Designing a minibinder against a Pseudomonas antitoxin domain

The target, an antitoxin Xre/MbcA/ParS-like toxin-binding domain-containing protein from Pseudomonas, poses a problem of mixed chemistry. Its helices expose alanine, valine and leucine beside charged lysine, arginine and glutamate. A binder has to cover the nonpolar surface while leaving those charges with water or a suitable partner.

Target sequence: MKSVTSSAEKAVLGKAFIRAGEGLGLDDTALSTVLDKQVSTVLLLRDGHELLQPSTDAWSRALLLVELYQSLLAIIGNEQDARSWLSSKNRGLCGRPRDLITCRVGLEKVVQYLAATRALI

Starting minibinder, 68 residues: SAPERAAELFEEAAAAFNDPKGFREGALKTKRYLDRELARIDPESPDGAQLQQAHRVAKFAYGLFSRN

Structure prediction before any mutation:
Amino acid sequence: MKSVTSSAEKAVLGKAFIRAGEGLGLDDTALSTVLDKQVSTVLLLRDGHELLQPSTDAWSRALLLVELYQSLLAIIGNEQDARSWLSSKNRGLCGRPRDLITCRVGLEKVVQYLAATRALI
Amino acid sequence: SAPERAAELFEEAAAAFNDPKGFREGALKTKRYLDRELARIDPESPDGAQLQQAHRVAKFAYGLFSRN
């Protein structure tokens, strides 16, 4: 039997995604590349007029960004330093996390890196 | 049913979309309900995957809006 995700749950995730983007200093264009969507989709998510859909790549990317934010804040402790970390080359990731999150594989790598770092502390 | 109760609790959070305190409270209620349900049910049951997804959404929403 297939499950059905309520519109309310979808709206809650959309709001969480936008909030995570704000905390990470990502503008609407950057958020659209994280979701692999048009900027118009991000604007509609921000207003609550469009909903992310389960079982889509955008849904998965939104959850990953929210997890990224929470893990990063748990390690670093403040948004200003989190934004600086995101924009700086990272030797363990072989690039800037801000560039890596523009594709699914890169976004997963950053989340996995932070999860591993968090488990050590 | 547990999925229907979770949907009702998400409605409380969504109704407070533009009220950070109300949204946080709705997300927390939803997270707490799902904490209890996931402790009780078989994760491989038909509802298990849906409730686990809902729990992740509620937990992350609450965490993002918990700052005082």

Every structure and outcome here comes from computation, and none has been measured in an experiment. Each design is made from the running best, initially the starting minibinder, and compared with it. Mutations always refer to the binder.

1. What happens when R67Q removes a positive charge from the binder's tail? Result: predicted binding is unchanged. Binder Arg67 forms a salt bridge with target Glu79 but also lies near the like charge of target Arg19, whereas glutamine makes no lasting contact. Losing an attraction and a repulsion together may cancel out. The start remains the running best.

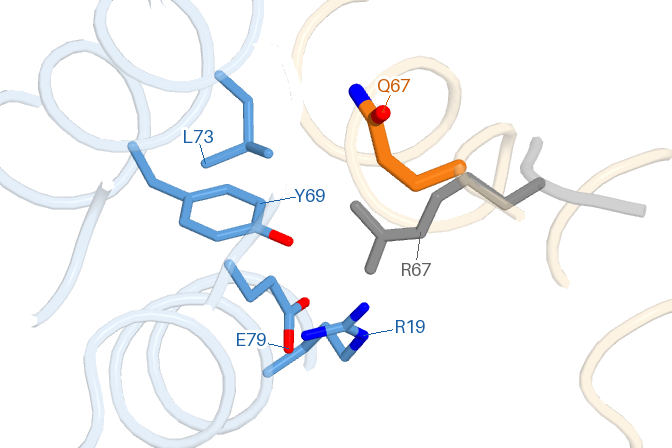
R67Q with target Arg19, Tyr69, Leu73 and Glu79, showing the old side chain in gray, the new in orange and target residues in blue. Throughout, dashed lines are the polar contacts of just the one model drawn; only those that persist from model to model count as bonds in the text.

2. How does A7G, which removes a methyl group from binder helix 1, fare? Result: it leaves predicted binding unchanged and is not kept. Alanine and glycine both merely graze target Ser6 and Ala8, so the methyl probably contributes little. Elsewhere, binder Leu64 reaches target Gln70, and binder Gln53 loses its hydrogen bond to target Glu9.

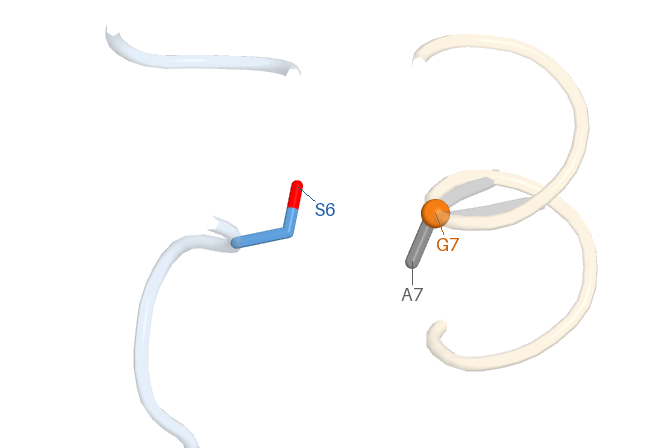
A7G beside target Ser6.

3. What comes of A14M/F60L, lengthening a side chain in helix 1 and shrinking one in helix 3? Result: predicted binding is improved, and this becomes the running best. Binder Ala14 touched target Ala8, while methionine extends to Ala11 and Val12. Binder Phe60 lay against target Leu63, Val66, Glu67 and Gln70; leucine stays against Leu63 and Glu67 and makes a backbone hydrogen bond to Gln70. Better nonpolar fit is a plausible cause, but neither mutation can be credited alone.

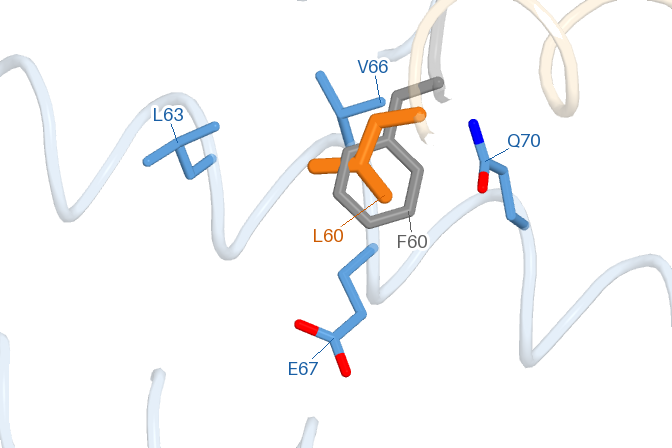
F60L among target Leu63, Val66, Glu67 and Gln70.

4. What if A7T/F10H makes helix 1 more polar? Result: predicted binding is greatly reduced, and the pair is dropped. Binder Phe10 covered target Ala8, Glu9 and Val12, while binder Ala7 was peripheral. The mutant cannot be placed reliably on the target, so its contacts are unknown. Histidine may cover this patch poorly, or branched threonine may disturb the helix.

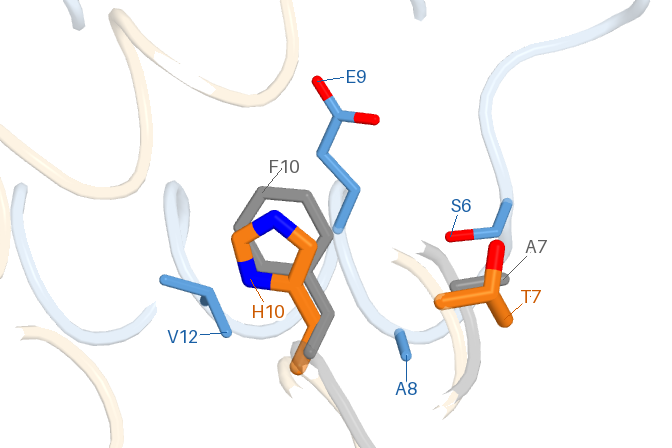
A7T/F10H with target Ser6, Ala8, Glu9 and Val12.

5. Where does E11M/F23M lead, with methionines in helices 1 and 2? Result: to sharply reduced predicted binding, so the running best stands. Binder position 11 still meets target Ala8, but Met23 only brushes target Val12, on which Phe23 rested. Other contacts rearrange, with binder Leu60 leaving target Leu63. A flexible chain may be a poor substitute for the rigid ring, although the two mutations are not tested separately.

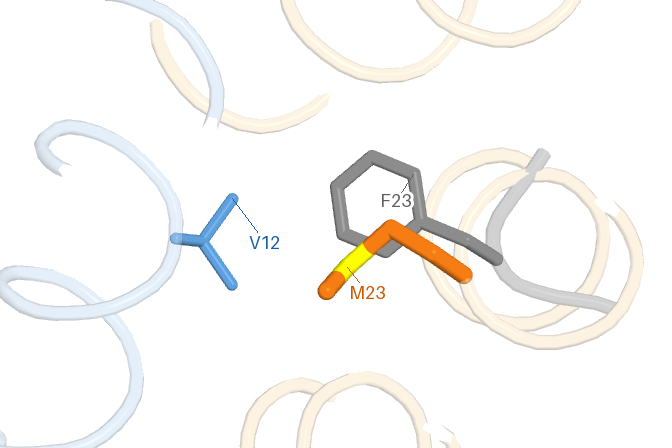
F23M beside target Val12.

6. How does helix 3 take Q50E/V57F, a new charge and a new ring? Result: predicted binding is greatly reduced, and neither is kept. Binder Gln50 lay against target Ser3 and hydrogen-bonded to the Val4 backbone; glutamate, which lacks the amide donor, only skims Ser3. Binder Phe57 retains valine's contacts with target Glu9, Val12 and Trp59 but loses Leu13. The whole binder shifts, taking its Met14 and Phe23 off target Val12. Crowding by the ring, the lost hydrogen bond or both could be responsible.

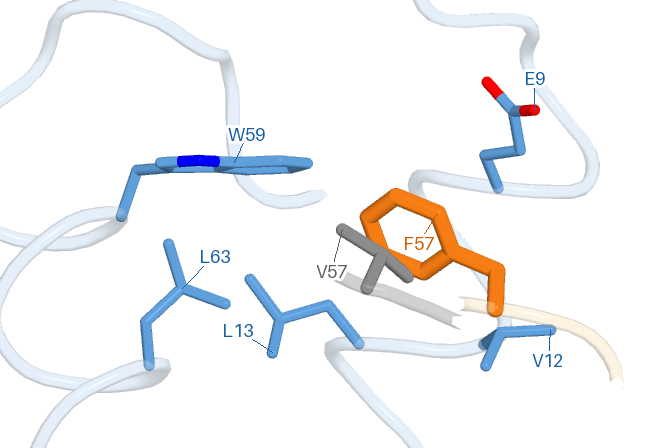
V57F among target Glu9, Val12, Leu13, Trp59 and Leu63.

7. Does F10Y, adding a hydroxyl in helix 1, make a difference? Result: predicted binding is reduced, so phenylalanine stays. Both rings cover target Ala8, Glu9 and Val12, and binder Met14 even gains target Ala8, so the contacts do not explain the loss. One possibility is that the hydroxyl sheds water without finding a partner.

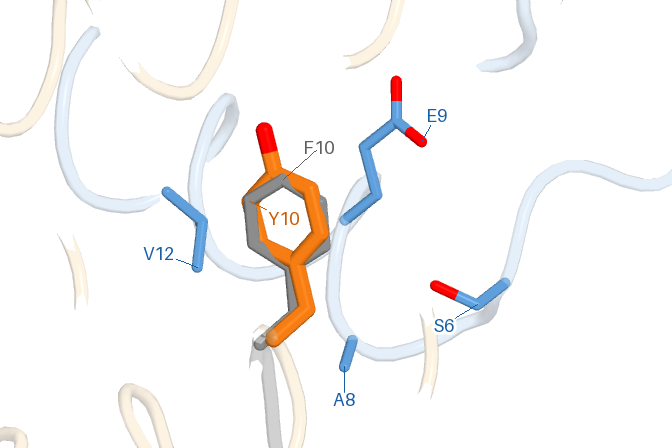
F10Y with target Ser6, Ala8, Glu9 and Val12.

8. What follows when L64V shortens a side chain late in helix 3? Result: improved predicted binding makes this the running best. Leucine touched target Ala16, Arg19 and Tyr69; valine keeps the latter two and exchanges Ala16 for Val66. Binder Phe65 gains target Lys15, while binder Leu60 loses target Leu63. The compact side chain may let this end of the helix settle more comfortably.

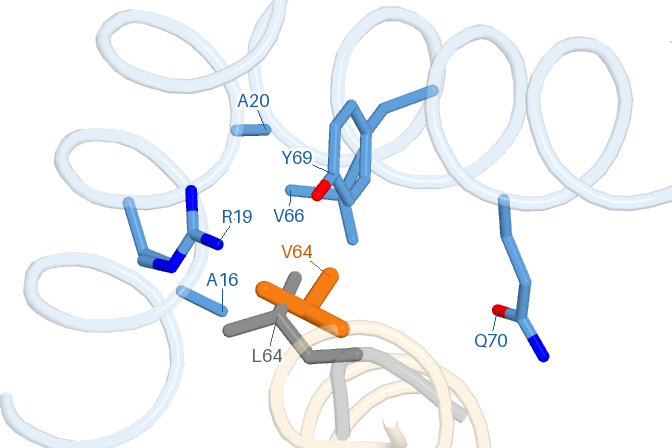
L64V among target Ala16, Arg19, Ala20, Val66, Tyr69 and Gln70.

9. What does R67Y do by placing an aromatic ring in the tail? Result: predicted binding is unchanged, and arginine stays. In the running best, binder Arg67 has no persistent partner, while tyrosine leans on target Leu73. A contact made from a probably mobile tail may be worth little.

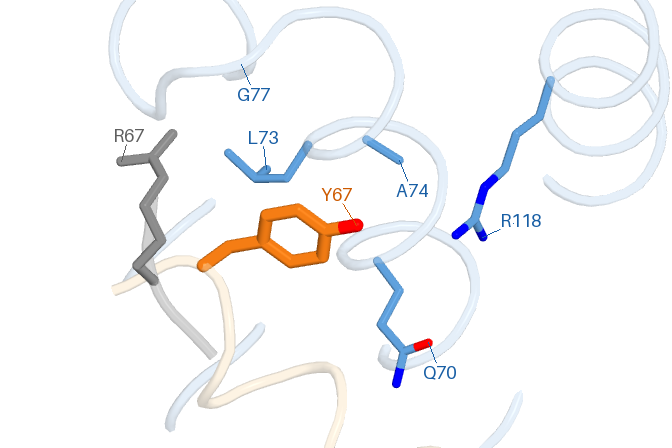
R67Y with target Gln70, Leu73, Ala74, Gly77 and Arg118.

10. How does M14L, a branched replacement in helix 1, compare? Result: with predicted binding unchanged, methionine is retained. Leucine keeps target Ala11 and Val12 and adds Ala8 and Lys15. The binder's tail also gains contacts with target Leu73 and Arg19, but binder Phe17 loses its backbone hydrogen bond to target Lys15. Either nonpolar side chain seems to suit this patch.

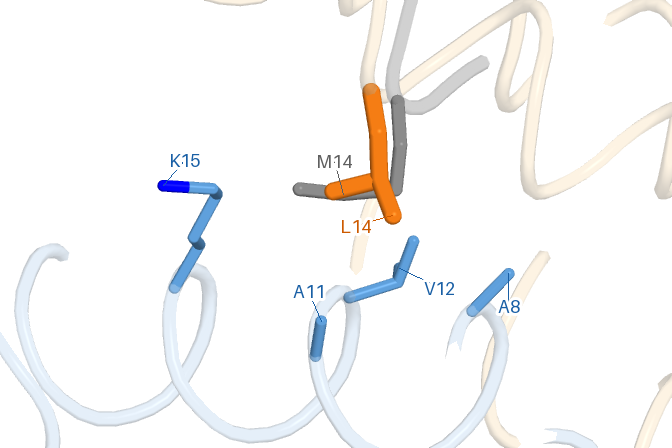
M14L among target Ala8, Ala11, Val12 and Lys15.

11. What if F17E trades a ring for an acid in the loop after helix 1? Result: predicted binding is improved, and Glu17 joins the running best. Both residues touch target Lys15 and hydrogen-bond to it through their backbone, and binder Arg67 now meets target Leu73. The local contacts thus offer no clear explanation. Glutamate may benefit from the lysine's positive charge, though no salt bridge appears, or may suit a loop near water better.

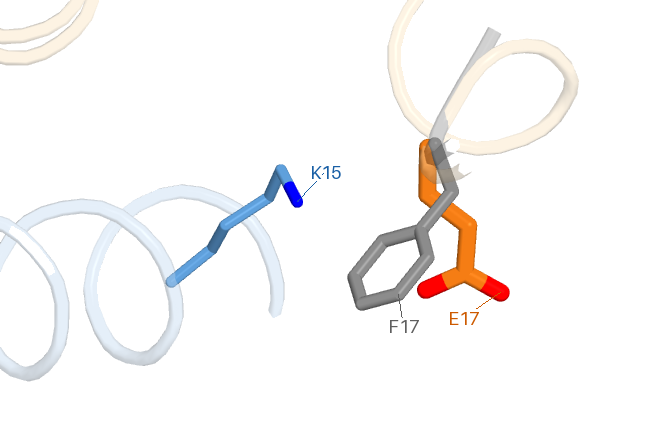
F17E beside target Lys15.

12. What is the effect of Q50R, a positive charge early in helix 3? Result: predicted binding is unchanged, so glutamine remains. Arginine keeps target Ser3, adds Thr5 and forms a salt bridge with Glu9, but gives up the hydrogen bond to the target's Val4 backbone. One polar interaction appears to compensate for the other.

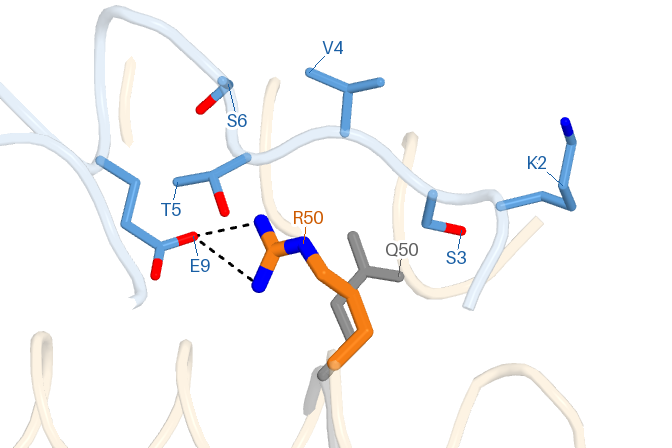
Q50R with target Lys2, Ser3, Val4, Thr5, Ser6 and Glu9.

13. How does the tail respond to R67F, a wholly nonpolar ring? Result: predicted binding comes out unchanged, and the mutation is set aside. Binder Arg67 already touches target Leu73, and phenylalanine adds Gln70. The extra contact may be too exposed to matter.

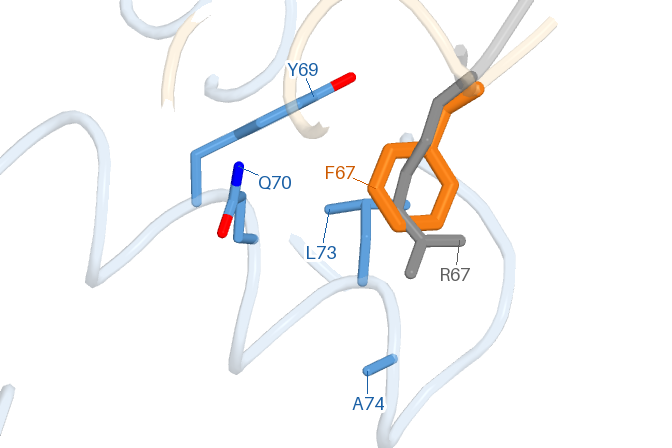
R67F with target Tyr69, Gln70, Leu73 and Ala74.

14. What happens when A61L enlarges a side chain in helix 3? Result: predicted binding is greatly reduced, and alanine stays. Binder Ala61 lightly touched target Val12 and Ala16. Leucine presses against Val12, while binder Phe23 loses that residue and binder Val57 loses target Leu13. Binder Glu17 exchanges its backbone hydrogen bond to target Lys15 for a salt bridge. Leucine seems to act as a wedge, displacing its neighbors.

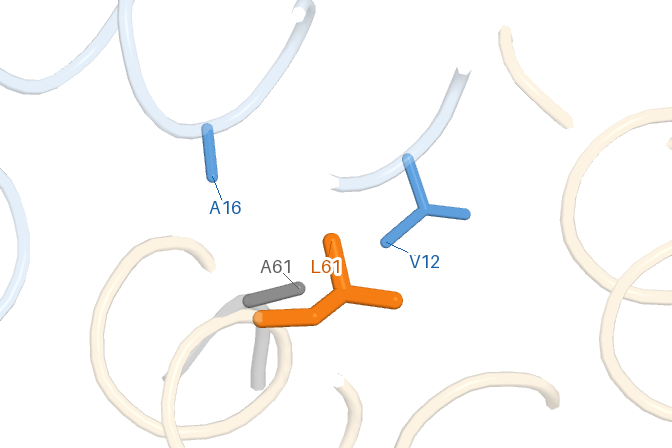
A61L beside target Val12 and Ala16.

15. Does R67H, a small polar ring in the tail, alter anything? Result: predicted binding is unchanged, as is the running best. Histidine rests on target Leu73 just as arginine does, suggesting that this contact needs no full positive charge.

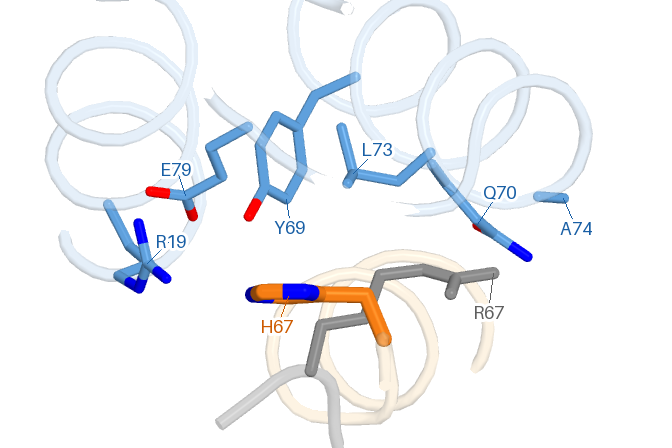
R67H with target Arg19, Tyr69, Gln70, Leu73, Ala74 and Glu79.

16. What comes of E11V, which removes an acid from helix 1? Result: predicted binding is unchanged, and glutamate is kept. Both side chains meet target Ala8, whose methyl group offers nothing to a charge. This tolerance hints that F23M was the costlier mutation in design 5, though valine is an imperfect guide to methionine.

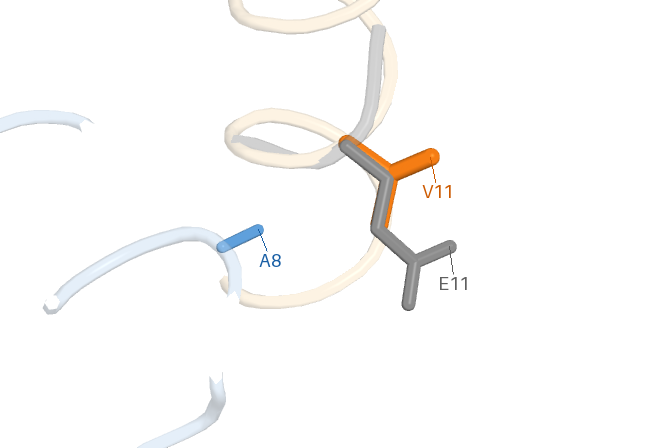
E11V beside target Ala8.

17. How does K59R/R67Y fare, changing helix 3 and the tail together? Result: the pair leaves predicted binding unchanged and is not carried forward. Lysine and arginine at binder position 59 both scarcely reach target Gln70, and binder Tyr67 takes over arginine's contact with target Leu73. The target probably sees much the same surface.

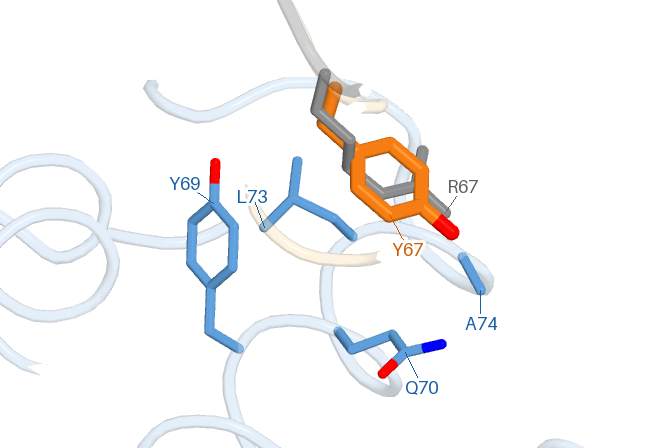
R67Y with target Tyr69, Gln70, Leu73 and Ala74.

18. What if A54G strips a methyl group from helix 3? Result: predicted binding is unchanged, so alanine remains. It only grazed target Glu9, whereas glycine makes a backbone hydrogen bond to that residue, and binder Arg67 gains one to the backbone of target Leu73. Glycine's tendency to loosen helices may offset these gains.

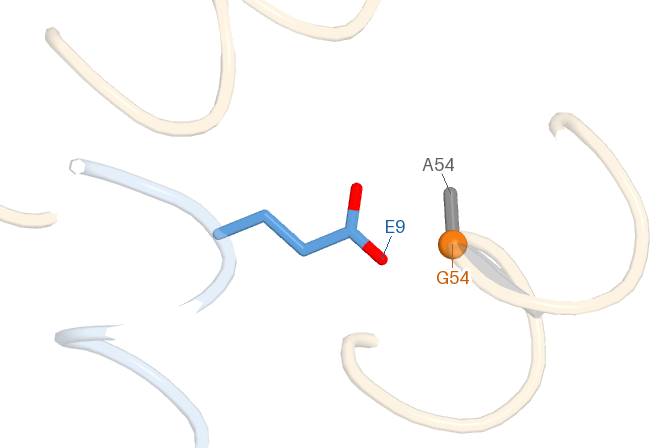
A54G beside target Glu9.

19. Where does A61V lead, with a short branched side chain in helix 3? Result: predicted binding is unchanged, and the running best stands. Valine sits more fully on target Val12 and Ala16 than alanine does, and binder Phe65 gains Ala16. However, binder Val57 and Leu60 lose target Val12 and Val66, respectively. Taken with design 14, this suggests room for valine but not leucine.

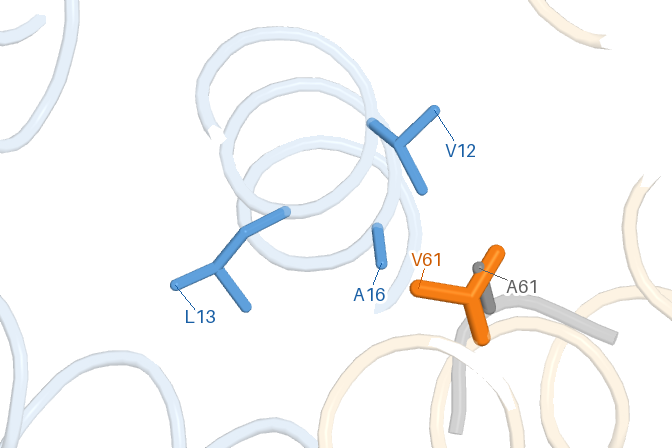
A61V with target Val12, Leu13 and Ala16.

The overall best is design 11, which carries A14M/F17E/F60L/L64V. Its predicted binding is greatly improved over the start, and its interface is modelled with confidence.

Final sequence: SAPERAAELFEEAMAAENDPKGFREGALKTKRYLDRELARIDPESPDGAQLQQAHRVAKLAYGVFSRN

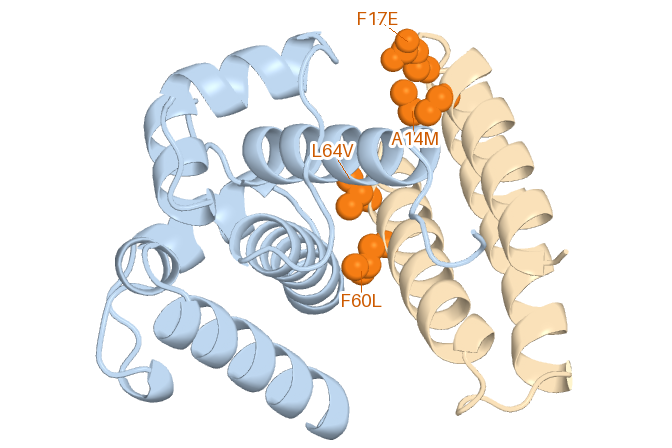
The final complex, with the target pale blue, the binder pale orange and side chains that differ from the start as orange spheres.

The predictions favor close nonpolar coverage around target Val12, supplied by binder Phe10, Met14, Phe23 and Val57, with leucine an equal alternative at 14. Along helix 3 they favor modest aliphatic side chains: Val64 against target Arg19, Val66 and Tyr69, and Leu60, tested only together with Met14, against target Val66 and Glu67. Binder position 61 should stay as small as alanine or valine.

Around this core, the favored design meets the target's polar groups. Binder Gln50 hydrogen-bonds to the target's Val4 backbone, binder Gln53 bonds to target Thr5 and Glu9, and binder Arg56 pairs with target Glu67, while binder Phe65 lies along target Lys15 and Arg19. Of these, only position 50 is varied, and it also accepts arginine. At binder position 17, beside target Lys15, glutamate is preferred to phenylalanine. Binder position 67 tolerates every replacement tried without benefit.

The predictions argue against tyrosine at binder position 10 and leucine at 61. Histidine at 10, methionine at 23, glutamate at 50 and phenylalanine at 57 are also suspect, though each is seen only in a pair. Above all, the predictions favor covering target Val12 without crowding it or adding polarity beside it.